Side-Chain Substitutions in a Minibinder Against a Bacillales GNAT Family Acetyltransferase

Target, a GNAT family acetyltransferase from Bacillales: MDYKIISTLDEQQIIELYELYQQEWWTNTRKLEDIIVMLEHTDILIGICDNITNRLIGFIRVLSDFVYKALIFDVIIHEEYQGNGLGRVLLDQVTTHPKLQSVQHLELYCKSDKISLYEKWGFTNEIGDIQLMRKTGK

Starting minibinder: NEDEVFTPEEDARIKRRVRAALKEARRENAGHRRRANMLDFLLELLKEVPISRVLRALRALHRYFRKRGRRKVVAILKALLEAAAQ

In silico complex, binder last:
Amino acid sequence: MDYKIISTLDEQQIIELYELYQQEWWTNTRKLEDIIVMLEHTDILIGICDNITNRLIGFIRVLSDFVYKALIFDVIIHEEYQGNGLGRVLLDQVTTHPKLQSVQHLELYCKSDKISLYEKWGFTNEIGDIQLMRKTGK
Amino acid sequence: NEDEVFTPEEDARIKRRVRAALKEARRENAGHRRRANMLDFLLELLKEVPISRVLRALRALHRYFRKRGRRKVVAILKALLEAAAQ
């Protein structure tokens, strides 16, 4: 598969990210205007583009203070390009990212049936007596 | 949420000014596929979304592309924001 890795999105690729978000049930309610604000506040993003068309076909984003925590969000592969190892490419890019090598913890949220997948990169759900507390915004 | 609050009349007036600037930019950039597509999507946002949220997005987009040295896109976004402030 012929692809390239990018670390910024151009104006067309921001729209293509919006389209990728429409693909998935957990992101399909995101509005373009909010995605733009999200991107402006994103610390690290990695995109995968089809090398011929420059189309955005894979995405992952990270929020981090670059010292204590990095939180990985929105691992998405375009449905027509799934099954080609692109999810591995994205996770490899983040877990080997130079800016993240001295960060104390890399973390993500996943469904329980994905735990064994992420264990391949050294993630674990066995982190002690810690609970997620959520307050829903207005 | 740091969105400004506008009356329906203010919203409509600002949208008219921003729409005019968007249409001018769209004509000037008809030959640049990627910029033209962005401008078309911004025109659609203006139809569907309160001006306060459009302005928040435009400011974020301006900062995003400014950090990345995209001079032409930055100039377009600045003109849109200036039109809104008139």

All structures and binding effects described here were predicted by computation, not measured.

The first variant of the parent sequence, the best design at any given stage, was N37->Y + A57->E + L61->Y + V73->Y. Binder N37 had hydrogen-bonded to target Q12, A57 had packed against E33 and I36, L61 had touched I36, and V73 had grazed E11. The substitutions severely compromised predicted affinity, and no reliable binding pose emerged. A glutamate beside target E33 may have been repelled, but no single substitution could be blamed.

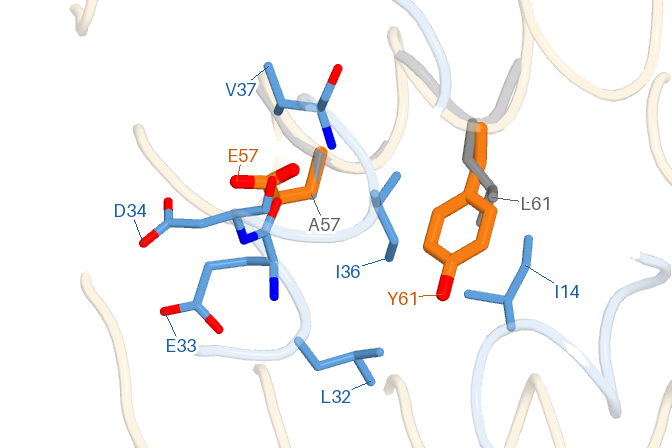
A57->E and L61->Y laid onto the parent's pose near target L32, E33 and I36, with old side chains gray, new ones orange and target residues blue. Dashes in these pictures mark polar contacts in a single prediction; a bond that most other predictions lack is treated as absent in the text.

Y64->I replaced a helix 3 tyrosine that hydrogen-bonded to the backbone of target L9 and packed against I14, L39 and E40. The modelled complex was greatly destabilized. Isoleucine retained only L39 and E40, and although binder R68 took over the bond to L9, K67 lost its salt bridge to target E40. The shorter side chain probably could not span the surface covered by the ring.

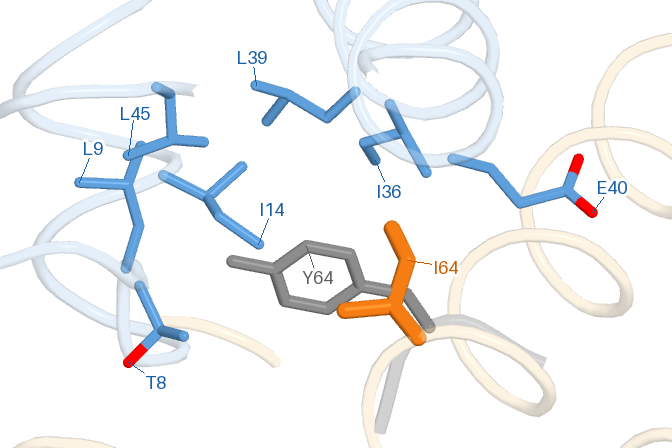
Y64->I with target L9, I14, L39 and E40.

Next came F41->N + F65->S + R68->S + V73->A. Binder F41 had rested on target I15 and L32, F65 on D10, E11 and I14, and R68 on T8, while V73 had only brushed E11. In silico, affinity declined sharply, and the binder could not be placed with confidence. Trading two aromatic rings for small polar groups plausibly removed much of the hydrophobic contact, though the individual effects were not separated.

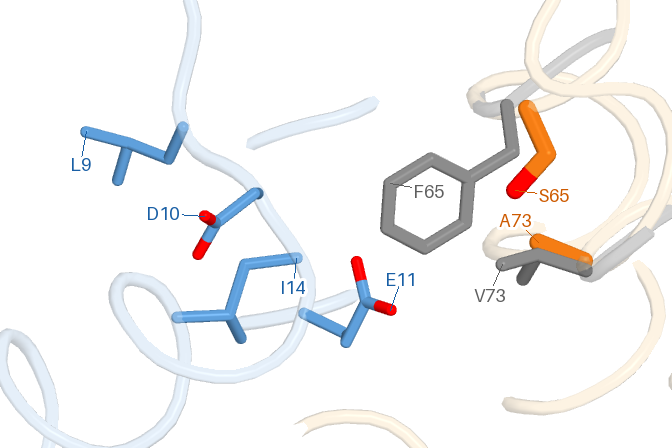
F65->S and V73->A laid onto the parent's pose beside target D10, E11 and I14.

R53->E reversed the charge of a helix 3 residue that formed salt bridges with target E33 and D34. This variant was expected to bind far less tightly than the parent sequence. The glutamate touched only target K31, and neighboring binder contacts shifted. Two attractions had been lost and a negative charge placed near an acidic patch, which likely explained the decline.

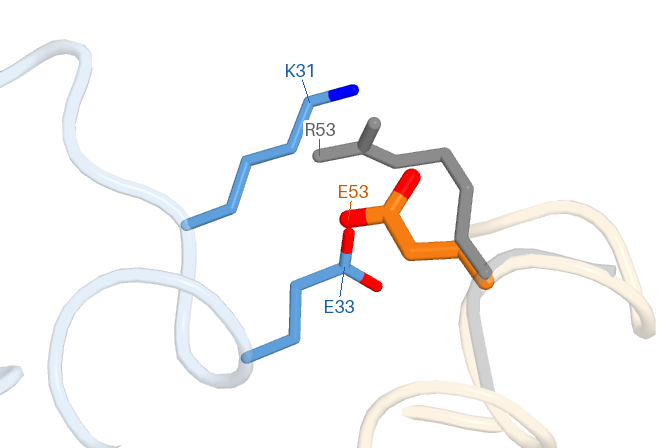
R53->E near target K31 and E33, with the old binder laid onto the new pose.

R68->M changed a helix 3 arginine that lay against target T8. Predicted affinity was badly compromised, and no dependable pose was found. That one contact did not explain so large an effect, although positive charge may have helped in approaching this acidic surface.

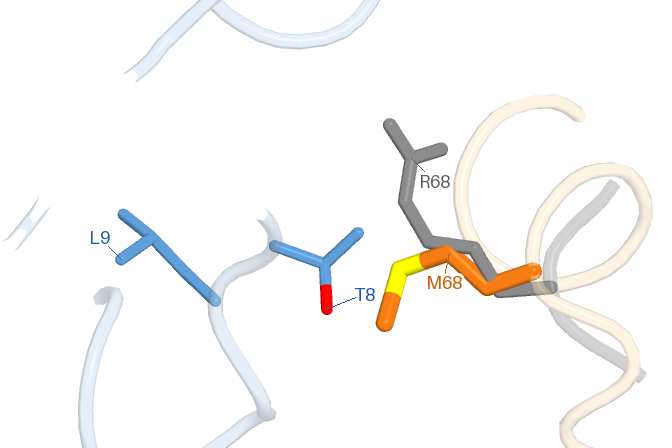
R68->M beside target T8 and L9.

R70->S altered a binder loop residue that formed a salt bridge with target E11. The outcome was a much less stable complex in the model. Serine made no lasting contact with the target, presumably because it had neither the reach nor the charge to pair with the glutamate.

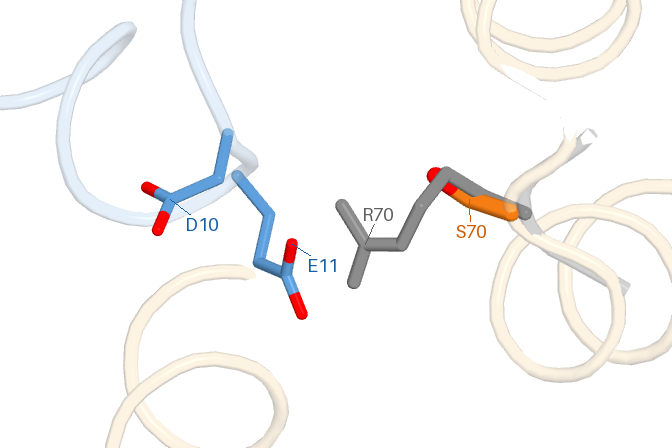
R70->S near target D10 and E11.

K67->R exchanged the helix 3 lysine that paired with target E40. Computed affinity was on par with that of the parent sequence, which was retained. Arginine formed the same salt bridge, suggesting that either long, basic side chain could serve.

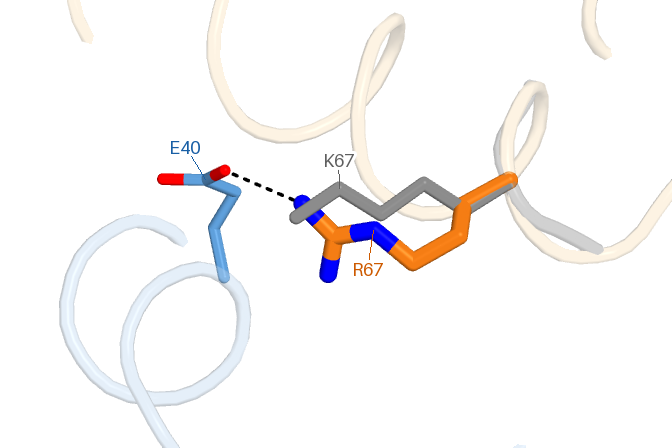
K67->R with target E40.

L45->W enlarged a helix 2 residue that packed against target L32 and E33. The variant was predicted to bind more tightly and became the parent sequence. Tryptophan touched only L32, but the surrounding interface shifted: binder F41 gained target Y18, R53 gained K31, and R56 moved from V37 to E33. Binder V49 lost E33, and R53 lost its bridge to D34. The large ring may have seated helix 2 better on the hydrophobic patch around L32 and Y18.

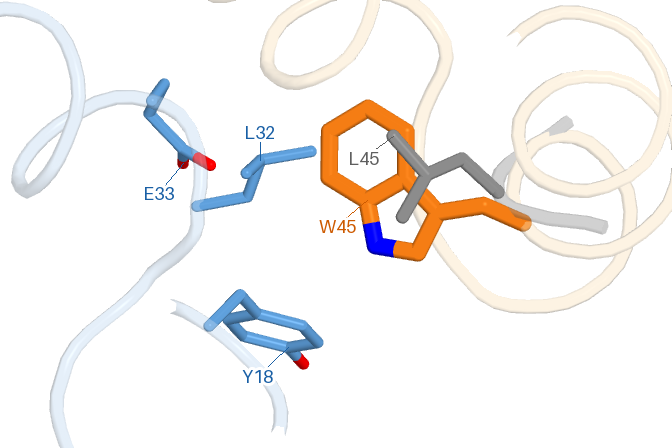
L45->W near target Y18, L32 and E33, with the old binder laid onto the new pose.

The next variant was A12->R + L22->I + R33->P + I76->V. Of these binder residues, only R33, in helix 2, had reached the target, grazing Q12. The substitutions boosted predicted affinity, and all four joined W45 in the parent sequence. Proline also just grazed Q12 and the other three made no steady contact, but binder R35 gained a salt bridge to target E11. The benefit was probably indirect, perhaps through the positioning of helix 2, and could not be assigned to one substitution.

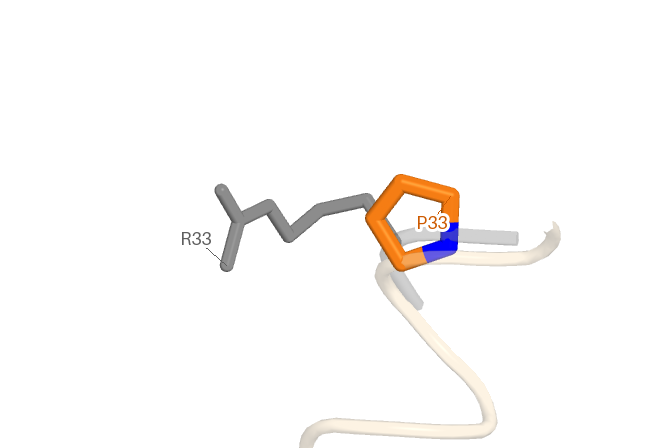
R33->P, with no target residue close enough to be drawn.

F65->M removed a helix 3 ring that lay across target D10, E11 and I14. The modelled complex was destabilized. Methionine kept D10 and E11 but missed I14, and binder R35 traded its salt bridge with E11 for a backbone hydrogen bond. A flexible chain apparently filled this site less well than a broad, flat ring.

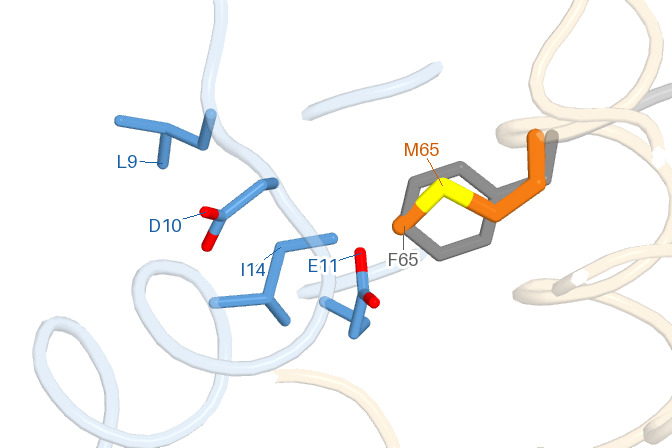
F65->M with target D10, E11 and I14.

H32->R + F41->L + R56->K + Y64->V followed. Binder H32 had brushed target E11, F41 had covered I15, Y18 and L32, R56 had touched E33 and paired with D34, and Y64 had packed against I14 and L39. In silico, affinity fell far below that of the parent sequence. Binder R32 made no steady contact, L41 kept only I15, K56 kept only E33, and V64 touched E40 instead of I14 and L39. The R35 bridge also disappeared. Shrinking both aromatic residues was a likely contributor, consistent with Y64->I.

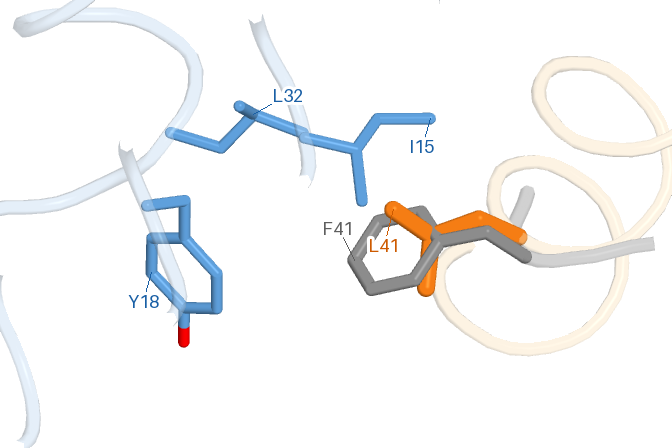
F41->L with target I15, Y18 and L32.

R12->A + R13->E + K47->E + R66->K involved four binder positions with no persistent target contact. The variant was expected to bind about as well as the parent sequence and was not adopted. The new residues also stayed clear of the target. The tolerance of two added glutamates suggested that local charge pairing mattered more than net charge, and the return to alanine suggested that R12 was not essential to the earlier gain.

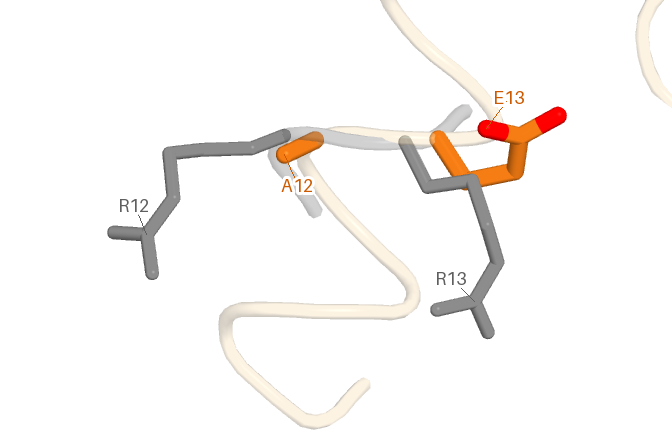
R12->A and R13->E, with no target residue close enough to be drawn.

L61->F enlarged a helix 3 leucine that now contacted both target I14 and I36. The substitution spared predicted affinity, and the parent sequence stayed as it was. Phenylalanine kept both contacts and added L32, while binder R35 again exchanged its salt bridge for a backbone hydrogen bond. The site evidently had room for a ring, with gains and losses perhaps cancelling.

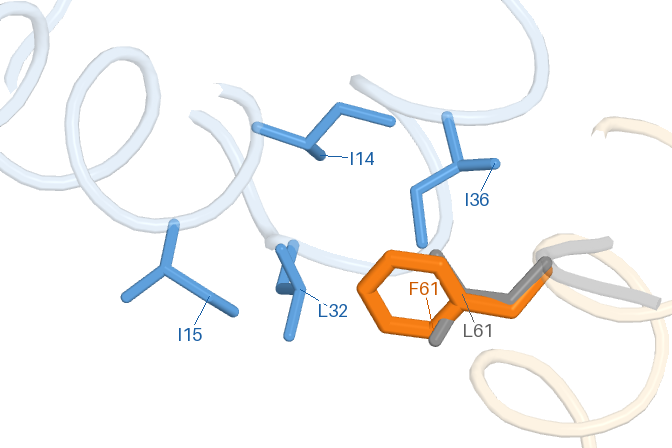
L61->F among target I14, I15, L32 and I36.

In A60->L + L61->Y + R70->K + K72->E, binder A60 had touched target I36, L61 had touched I14 and I36, R70 had paired with E11, and K72 had made no steady contact. The outcome was a less stable predicted complex, so the variant was set aside. Binder L60 added target E33 and V37, and Y61 added packing and a hydrogen bond to the backbone of E11. However, neither K70 nor E72 held the target, and the R35 bridge was lost. Losing both salt bridges to E11 may have outweighed the extra packing, in keeping with R70->S.

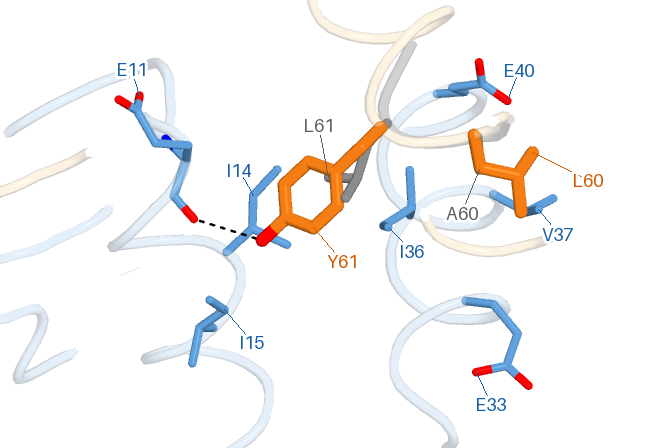
L61->Y and A60->L with target E11, I14, E33, I36 and V37.

Another variant combined R35->F + R56->H + Y64->E + K67->E. Binder R35 and R56 had formed salt bridges with target E11 and D34, respectively, Y64 had packed against I14 and L39, and K67 no longer made steady contact. Computed affinity dropped steeply. Binder F35 and H56 touched E11 and E33 without forming bridges, E64 merely grazed E40, and E67 stayed out of contact. Removing the ring and three positive charges while adding acids near target E40 probably hurt in several ways.

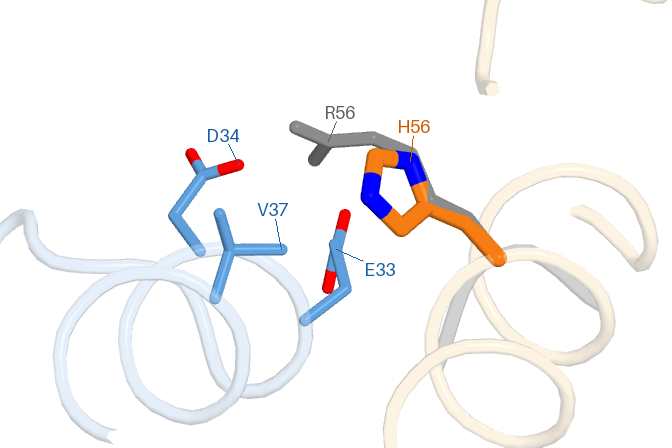
R56->H with target E33, D34 and V37.

L61->V shortened the binder leucine that spanned target I14 and I36. The variant was predicted to bind much less tightly than the parent sequence. Valine kept I36 but lost I14. Since phenylalanine had been tolerated, the position seemed to need a hydrophobic side chain long enough to reach both isoleucines.

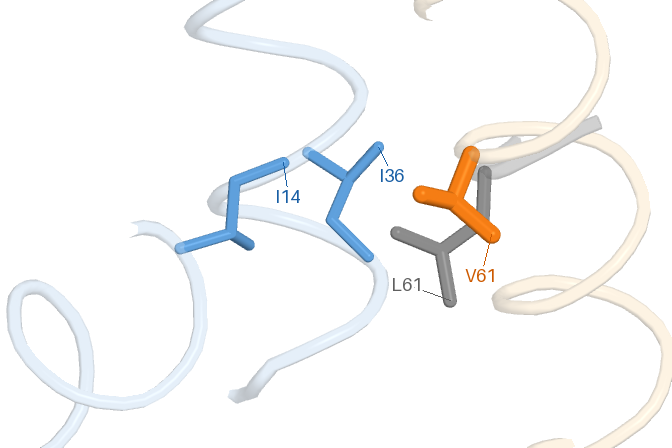
L61->V with target I14 and I36.

R34->S + R53->N + A60->S + F65->A changed residues in helices 2 and 3. Binder R34 had paired with target D10 and hydrogen-bonded to Q12, R53 had paired with E33 and touched K31, A60 had rested on I36, and F65 had covered D10, E11 and I14. The substitutions heavily compromised predicted affinity. Binder S60 kept its contact, but S34, N53 and A65 only skimmed the target, and the R35 bridge and the contact of L61 with target I14 were lost. The smaller side chains likely gave up charge pairing and packing together.

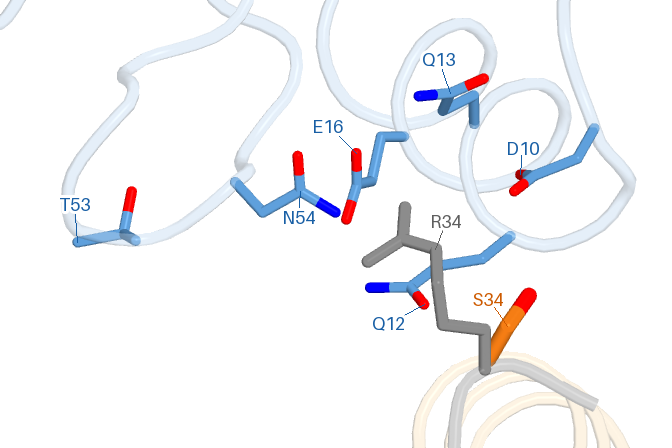
R34->S near target D10 and Q12.

The best design overall carried L45->W together with A12->R + L22->I + R33->P + I76->V, and had a confidently modelled interface.

Final sequence: NEDEVFTPEEDRRIKRRVRAAIKEARRENAGHPRRANMLDFLLEWLKEVPISRVLRALRALHRYFRKRGRRKVVAVLKALLEAAAQ

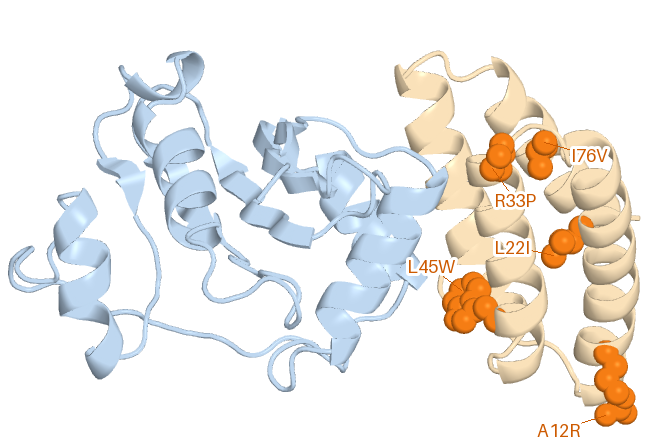
The final complex, with the target pale blue, the binder pale orange and side chains that differ from the start as orange spheres.

The predictions favored a binder whose helices 2 and 3 supplied a hydrophobic center bordered by positive charge. In the center, they favored tryptophan at binder position 45 against target L32, leucine or phenylalanine at 61 across I14 and I36, tyrosine at 64 over I14 and L39, and phenylalanine at 65 against D10, E11 and I14. Binder F41, over target I15, Y18 and L32, completed this surface, although it was changed only in combination.

Around the edge, the favored design paired binder arginines with target acids: R34 with D10, R35 and R70 with E11, R53 with E33, R56 with D34, and R63 with E40. Single substitutions supported R53 and R70, and also R68 for less clear reasons, while position 67 accepted lysine or arginine. The predictions disfavored shrinking the central side chains, removing those arginines, or facing the acidic patches with glutamate, whereas charge changes away from the interface were tolerated.